# Minibinder design against a Desulfatibacillum TetR regulator

The target was a TetR family transcriptional regulator from Desulfatibacillum.

Target sequence: MTGKEKTELRKTQILQAAAKVFAEKGFQEGTIPDVAKESGVSEASIYEYFSNKENLLFSIPMEAMQRLSEKIDFHLKLIRGGAEKLRAILYLQLLFYIENRDYAAVIMLILKQNRRFLDTEAHQAIRKHLKTVDKVIRDGMECGEFRNDMDPYLIRSTCLGSMEHVVTNWLMLGHPTDEELLKWVDPMLNALVRGVGAGNELNQCPLKHLIVPEDVEA

Starting binder sequence: MPSPGFLAADYRFLKLLRRMVVERYERVRARGDSPANRAEARRLEEVLRILDRRIEEVERAMQ

Modelled complex:
Amino acid sequence: MTGKEKTELRKTQILQAAAKVFAEKGFQEGTIPDVAKESGVSEASIYEYFSNKENLLFSIPMEAMQRLSEKIDFHLKLIRGGAEKLRAILYLQLLFYIENRDYAAVIMLILKQNRRFLDTEAHQAIRKHLKTVDKVIRDGMECGEFRNDMDPYLIRSTCLGSMEHVVTNWLMLGHPTDEELLKWVDPMLNALVRGVGAGNELNQCPLKHLIVPEDVEA
Amino acid sequence: MPSPGFLAADYRFLKLLRRMVVERYERVRARGDSPANRAEARRLEEVLRILDRRIEEVERAMQ
């Protein structure tokens, strides 16, 4: 194990501990001594890696986003079709939250309301991830797998926003079964792609009119 | 070195993706014997090998 690998392991240990401390106590009440105790790393060593408590807080989503991006890049190369790629992204993101509840709590319950977070590298990494999702959605629209009558931004916001709302409720209301969360992915995706209204076929969906012109002309 | 939670998430996702690929492979095999279907089946077989290798790697890391 190289010196760089040992440094990254130490950072991961500290970030895991910080996520737990901040998830349990909140950002204001969580302290660097708490993180030191939880991680088994000295306060001095923590300050060698993270300049202050806020920097430590903002670094938590950075690690999660780096790991998520690596897995998305790998898996999307193996998957064909925009709908299946979005499905994989939703499952991967949700499984990350389920297996990393403390990270989920920090992201959803602490950072979403923090305007200082918007100017961080961690938030820029989130924006970059969202652009990747936008591309997946655009590809799915071109293939006819997603609705063609909506802005990709709105489709992304609806998919991810719905998932975030359910995750936030899961965090705030305790621990319902993780299986309920996972079972929601396919119905949610189907609601966006194929509509929700069995028997709601009023005036035929305009989507068919918007999809046909480009493909018919080619 | 990823945290145990990151490894667990990756493991569960790899297993889920493998199941999805197997289901697609079976549907492609059921469509009939055409050059396009054979090519897609071979691609999916390659994907399964890649996934199995990654699953083994994650299993070792989790031990």
């Amino acid at each position: 194990m190289t010196g760089k690998e040992k440094t990254e392991l130490r950072k991961t240990q500290i970030l895991q501990a910080a996520a737990k401390v901040f998830a349990e106590k909140g950002f204001q009440e969580g302290t660097i001594p708490d993180v030191a105790k939880e991680s088994g790393v000295s306060e001095a060593s923590i300050y060698e890696y993270f300049s202050n408590k806020e920097n430590l807080l903002f670094s938590i989503p950075m690690e999660a986003m780096q790991r998520l991006s690596e897995k998305i890049d790998f898996h999307l190369k193996l998957i064909r079709g925009g709908a299946e790629k979005l499905r994989a992204i939703l499952y991967l993101q949700l499984l990350f939250y389920i297996e990393n509840r403390d990270y989920a709590a920090v992201i959803m319950l602490i950072l979403k309301q923090n305007r200082r977070f918007l100017d961080t590298e961690a938030h820029q990494a989130i924006r970059k991830h969202l652009k990747t999702v936008d591309k997946v959605i655009r590809d799915g629209m071109e293939c006819g797998e997603f609705r063609n009558d909506m802005d990709p931004y709105l489709i992304r916001s609806t998919c991810l926003g719905s998932m975030e709302h359910v995750v936030t409720n899961w965090l705030m209301l305790g621990h319902p079964t993780d299986e309920e969360l996972l079972k929601w992915v396919d119905p949610m995706l189907n609601a966006l792609v194929r509509g929700v209204g069995a028997g709601n076929e009023l005036n035929q969906c305009p989507l068919k009119h918007l999809i046909v012109p480009e493909d018919v002309e080619a | 070195m990823p945290s145990p939670g990151f490894l667990a998430a990756d493991y569960r996702f790899l297993k889920l993706l493998r199941r999805m690929v197997v289901e697609r492979y079976e549907r492609v095999r059921a469509r009939g014997d055409s050059p396009a279907n054979r090519a897609e089946a071979r691609r999916l077989e390659e994907v399964l090998r890649i996934l199995d290798r990654r699953i083994e790697e994650v299993e070792r890391a989790m031990q």

All structures and binding outcomes described here were computed, not measured in a laboratory.

## Round 1

The binder replacements were S to P at position 3, in a loop touching target Q16, and A to S at position 8, in helix 1 against target E99. The predicted binding verdict was neutral, so the starting design remained the baseline. P3 added contact with target T12 and S8 hydrogen-bonded to target E99, without evident benefit.

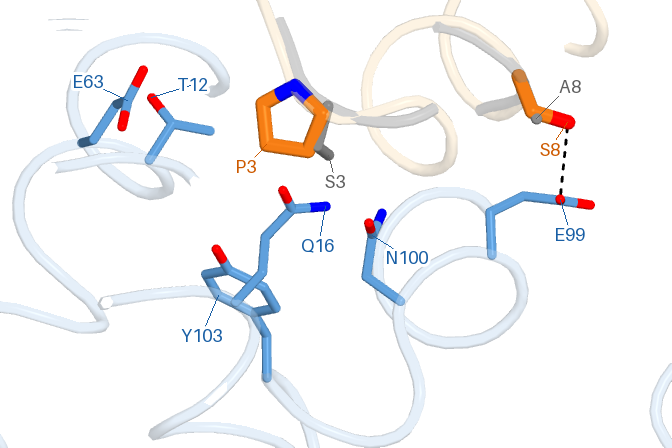
S to P at position 3 and A to S at position 8 near target T12, Q16 and E99, with old side chains gray, new ones orange and target residues blue. Here and below, any dashes link polar atoms that lie close in one sampled model; the description keeps to bonds found in a majority of the models.

## Round 2

This round combined P to V at position 2, F to W at position 13 and M to I at position 20. Binder P2 had touched target R67, F13 had nestled among target H75, A88, Y91, L92 and L95, and M20 had met target R87. The set was expected to weaken binding greatly and was dropped. No reliable complex emerged. Tryptophan may have overfilled the pocket, although its effect was not isolated.

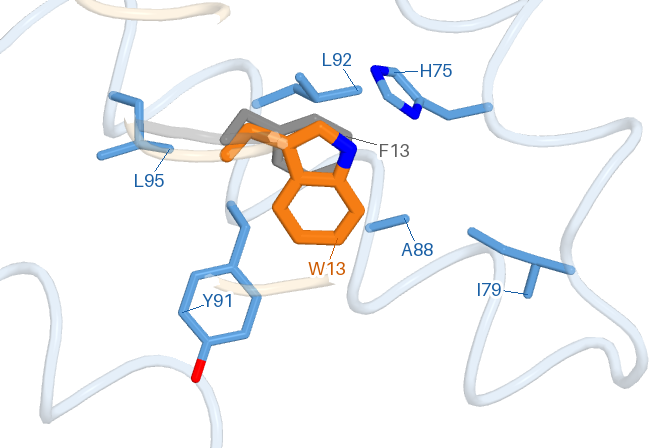
F to W at position 13, with target H75, A88, Y91, L92 and L95.

## Round 3

The replacements were S to N at position 3, beside target Q16, and F to Y at position 13, in the pocket around target L92. Applied to the baseline, they disfavored predicted binding and were not kept. N3 hydrogen-bonded to target Y103 and Y13 retained the pocket contacts, but binder L17 lost target H75 and I79, and binder E40 lost its salt bridge to target R80. The added hydroxyl perhaps suited this largely nonpolar pocket poorly.

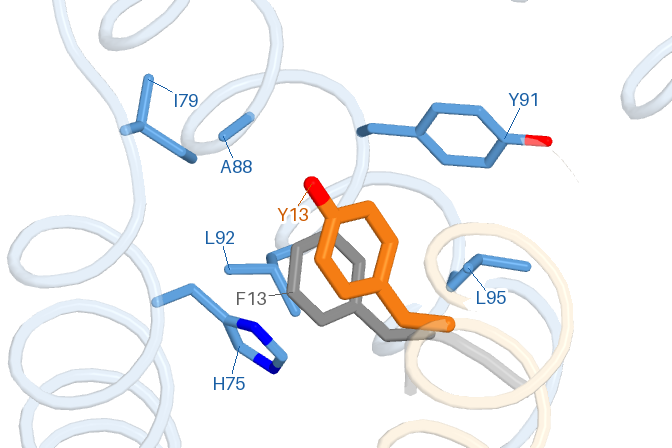
F to Y at position 13, with target H75, I79, Y91 and L92.

## Round 4

The single replacement was L to F at position 51, where binder helix 2 grazed target L78. Per the model, it probably lowered affinity sharply, and it was discarded. The binder had no dependable placement. So light an original contact explained little, though the ring may have lacked room.

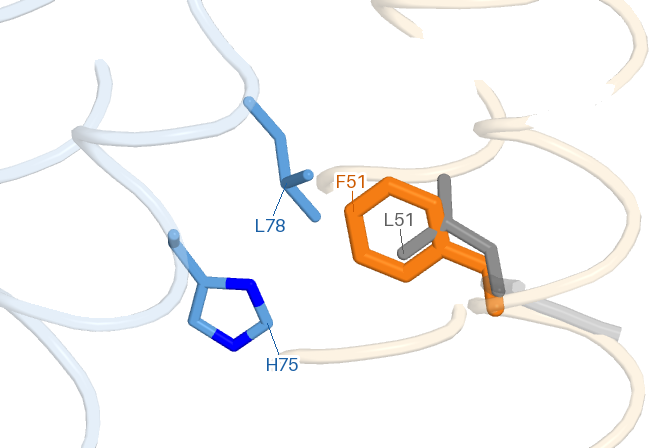
L to F at position 51, with target H75 and L78.

## Round 5

The replacement L to A at position 17 shortened a helix 1 side chain resting against target H75 and I79. With it, the modelled binder held the target about as firmly, and the baseline stood. A17 only brushed target H75, suggesting that the leucine contacts were dispensable.

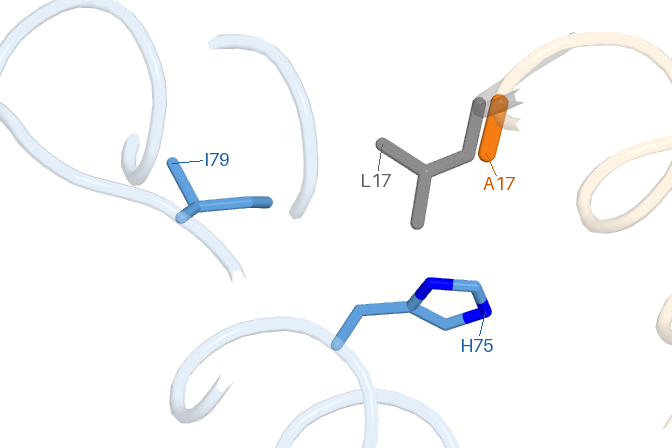
L to A at position 17, with target H75 and I79.

## Round 6

The replacement was R to E at position 54, in helix 2, where arginine lay against target F74 and near the like-charged target K71. The computed verdict on binding was favorable, and this variant became the baseline. E54 hydrogen-bonded to target H75 and binder D10 gained a salt bridge to target R67, although binder F13 lost target Y91 and L95. Relief of charge repulsion plausibly helped.

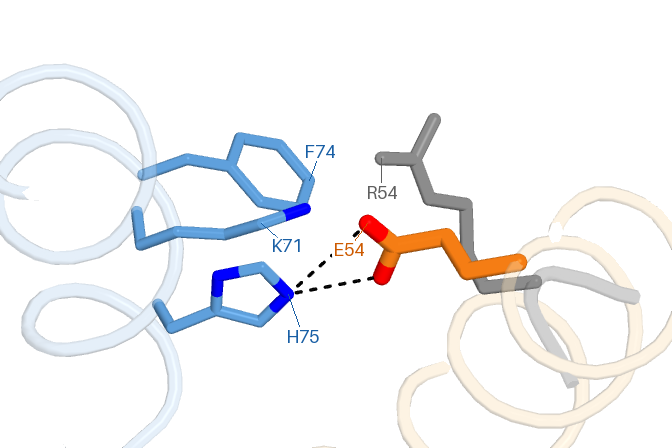
R to E at position 54, with target K71, F74 and H75.

## Round 7

The replacement was F to A at position 6. This helix 1 residue had contacted target E63, A64, R67, F96, N100 and Y103, with a backbone hydrogen bond to N100. Binding was expected to be far weaker, and F6 was retained. The variant could not be placed with confidence, suggesting that the ring anchored this end of the helix.

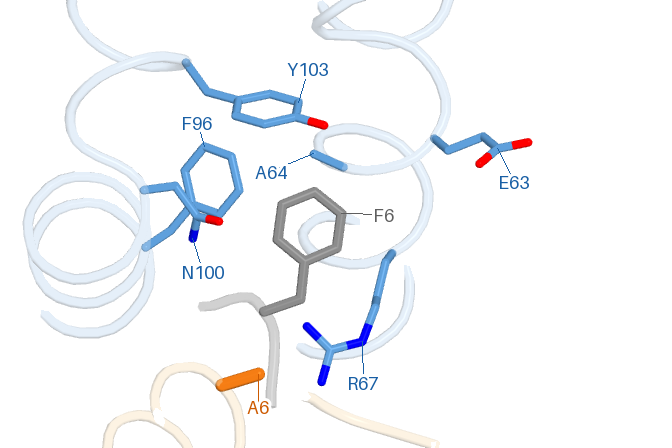
F to A at position 6, with target R67, F96, N100 and Y103.

## Round 8

This round paired F to S at position 6, against target F96 and its neighbors, with D to N at position 10, where aspartate formed salt bridges to target R67 and K71. The pair strongly disfavored computed binding and was rejected. No trustworthy complex resulted. Given round 7, losing the ring may have sufficed, leaving the cost of neutralizing D10 unknown.

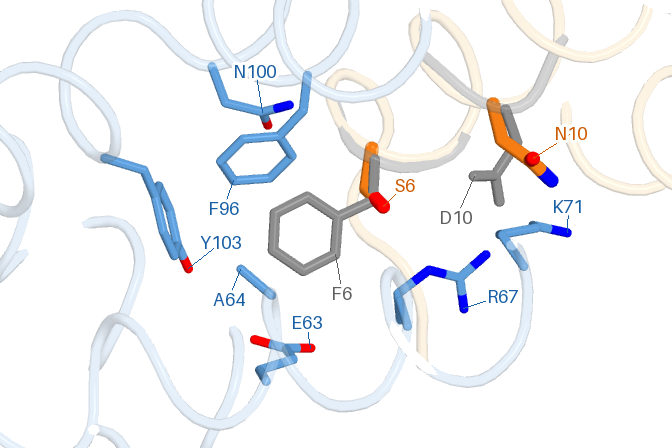
F to S at position 6 and D to N at position 10, overlaid on the baseline pose, with target R67, K71 and F96.

## Round 9

The replacements were P to D at position 2, next to target R67, and R to E at position 43. Binder R43, in helix 2, had hydrogen-bonded to the backbone of target L78 while lying against the like-charged target R80. Affinity probably fell, according to the model, and neither was kept. D2 and E43 formed salt bridges to target R67 and R80, respectively. However, the L78 hydrogen bond vanished, as did links from binder S3, E40 and E54 to target Q16, R80 and H75. These losses may have outweighed the new charge pairs.

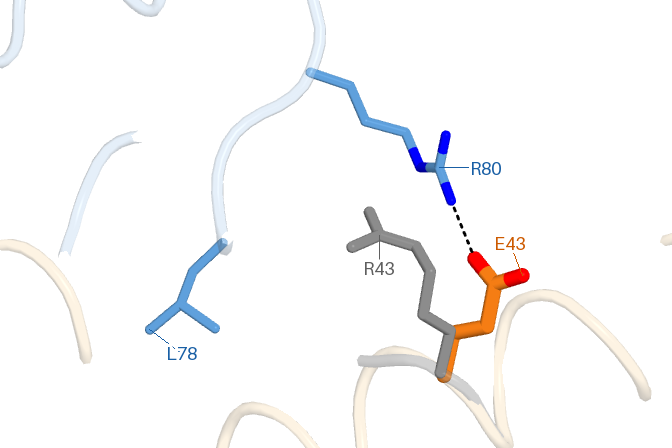
R to E at position 43, with target L78 and R80.

## Round 10

This round combined F to Y at position 6, between target R67 and F96, with E to Q at position 23, in faint contact with target R87. The binder was predicted to hold the target much less firmly, and the baseline was unchanged. Its placement became uncertain. Since E23 was peripheral, the hydroxyl at position 6 was the likelier cause.

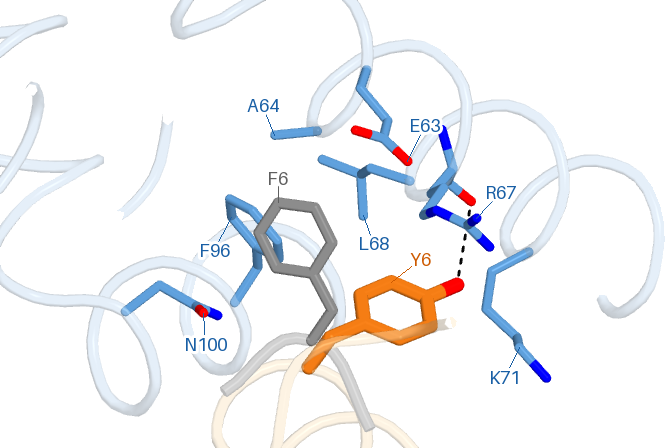
F to Y at position 6, with target R67, L68, K71 and F96.

## Round 11

The replacements were S to P at position 3, D to F at position 10 and L to I at position 17. Binder S3 had hydrogen-bonded to target Q16, D10 had paired with target R67 and K71, and L17 had touched target H75 and I79. The predicted verdict was strongly unfavorable, and the set was dropped. No credible complex formed. Positions 3 and 17 had tolerated change earlier, so suspicion fell on exchanging an acid for a bulky ring beside positive charges.

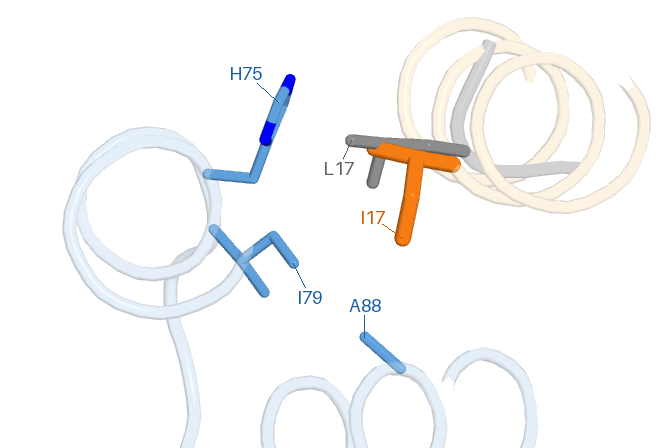
L to I at position 17, overlaid on the baseline pose, with target H75, I79 and A88.

## Round 12

This round combined P to A at position 2, L to R at position 17 and E to R at position 54. The outgoing residues had contacted target R67, target H75 and I79, and target H75, respectively. Together they were expected to strengthen binding, and all entered the baseline. A2 only skimmed target R67, R17 preserved the leucine's contacts, and R54 returned to target F74 and K71. Binder F13 regained target Y91 and L95 and binder A9 reached target F96, while binder D10 lost its bridge to target R67. Better seating of helix 1 may have offset the restored repulsion.

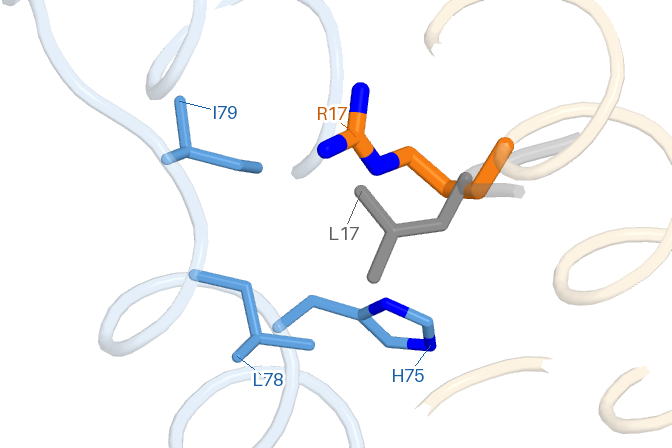
L to R at position 17, with target H75, L78 and I79.

## Round 13

The replacements were M to E at position 20, where methionine touched target R87 and Y91, and R to E at position 54, beside target K71 and F74. On this baseline they favored predicted binding, and both were carried forward. E20 formed a salt bridge to target R87, despite the nearby acidic target E84. E54 paired with target K71 while still touching F74. Charge complementarity was the likely reason, although the two contributions were not separated.

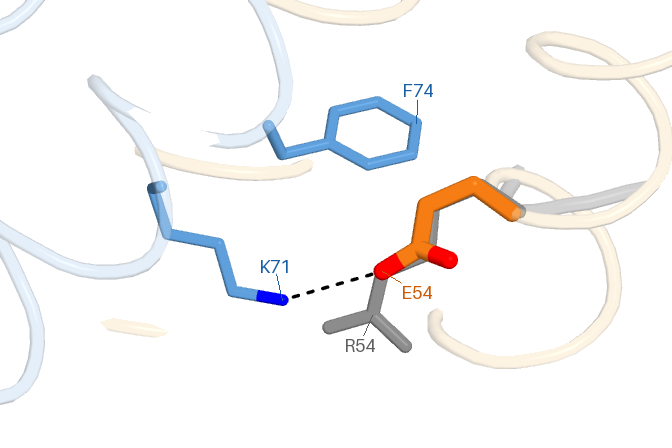
R to E at position 54, with target K71 and F74.

## Round 14

The replacements were E to H at position 20, V to L at position 47 and I to E at position 50. Binder E20 had paired with target R87, while V47 and I50 lay against target L78, with I50 also reaching target F74. The model indicated a probable steep loss of affinity, and none was kept. H20 lost the salt bridge, L47 kept its contact, and E50 lost target F74. Binder F6, R24 and L51 also lost links to target N100, E84 and L78. Removing a charge pair and putting an acid on a nonpolar patch may both have hurt.

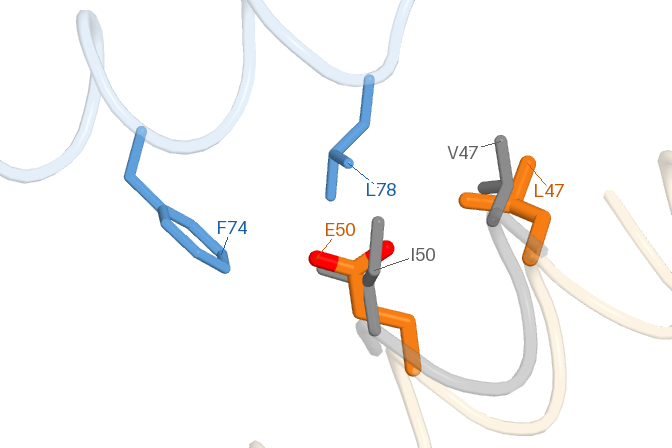
I to E at position 50 and V to L at position 47, with target F74 and L78.

## Round 15

This round combined R to S at position 12, L to F at position 16 and L to I at position 51. Binder R12 had touched target L95 and formed a salt bridge to target E99, L16 had met target Y91, and L51 had met target L78. The modelled binder held the target less firmly, so the baseline stayed. S12 retained only target L95, F16 reached nothing new, and I51 made just marginal contact. The missing salt bridge and looser packing were plausible causes.

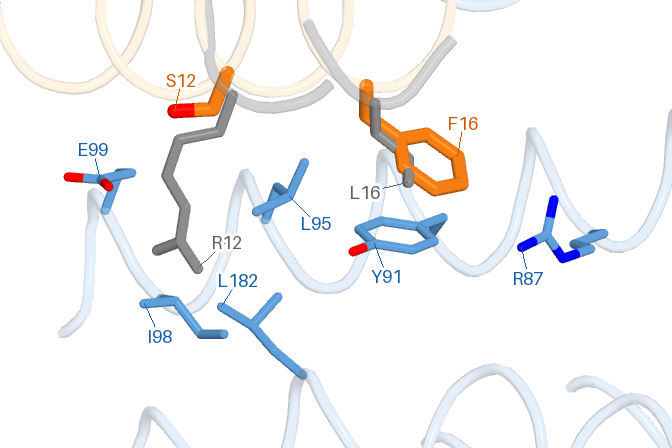
R to S at position 12 and L to F at position 16, with target Y91, L95 and E99.

## Round 16

The replacements were A to L at position 2, E to F at position 20 and E to L at position 40. Binder A2 and E40 had lightly touched target R67 and R80, respectively, and E20 had paired with target R87. The computed verdict was very unfavorable, and the set was discarded. L2 grazed target L9, F20 lay against target R87 and Y91, and L40 had no consistent partner. Binder D10 regained its bridge to target R67, but binder F6 lost its hydrogen bond to target N100. Nonpolar contact apparently failed to compensate for the lost polar interactions.

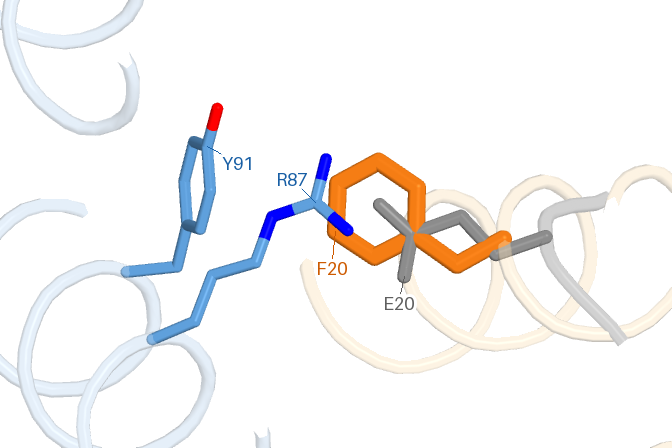
E to F at position 20, with target R87 and Y91.

## Round 17

The replacements were A to P at position 8, R to V at position 12 and F to M at position 13. Binder A8 and R12 had both contacted target E99, and F13 had occupied the pocket around target L92. Binding was expected to weaken severely, and the baseline was retained. No reliable arrangement was found. Proline could have disrupted helix 1, valine could not form the salt bridge, and methionine lacked the ring, so no single cause could be assigned.

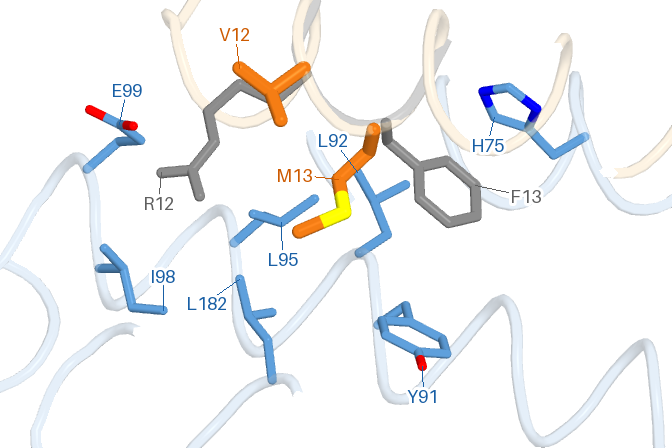
F to M at position 13 and R to V at position 12, overlaid on the baseline pose, with target Y91, L92, L95 and E99.

## Final design and target preferences

The best design came from round 13 and had a confidently modelled interface, with predicted binding far better than at the start. It carried P to A at position 2, L to R at position 17, M to E at position 20 and R to E at position 54.

Final binder sequence: MASPGFLAADYRFLKLRRREVVERYERVRARGDSPANRAEARRLEEVLRILDREIEEVERAMQ

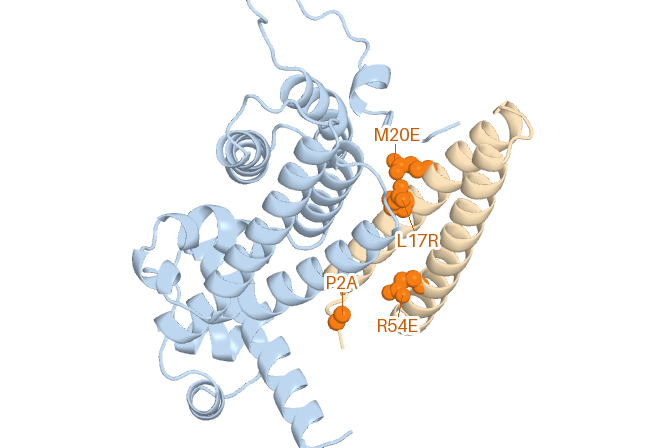
The final complex, with the target pale blue, the binder pale orange and side chains differing from the start as orange spheres.

The predictions favored phenylalanine at binder position 6, against target R67 and F96, and at position 13, among target H75, A88, Y91, L92 and L95. Every variant altering either fared worse, although only position 6 was tested alone. On helix 2, nonpolar V47, I50 and L51 covered target L78, with I50 also meeting target F74.

Around this core, the favored design matched charges: binder D10 and E54 with target K71, binder R12 with target E99, binder E20 with target R87, and binder R17 and R24 with target E84. Positions 3 and 17 allowed some variation, and extra salt bridges from positions 2 and 43 did not bring a net gain. The predictions argued against altering either phenylalanine or placing a bulky ring at position 51 and, less directly, against an acid at position 50, proline within helix 1, or removing the charges at positions 10, 12 and 20.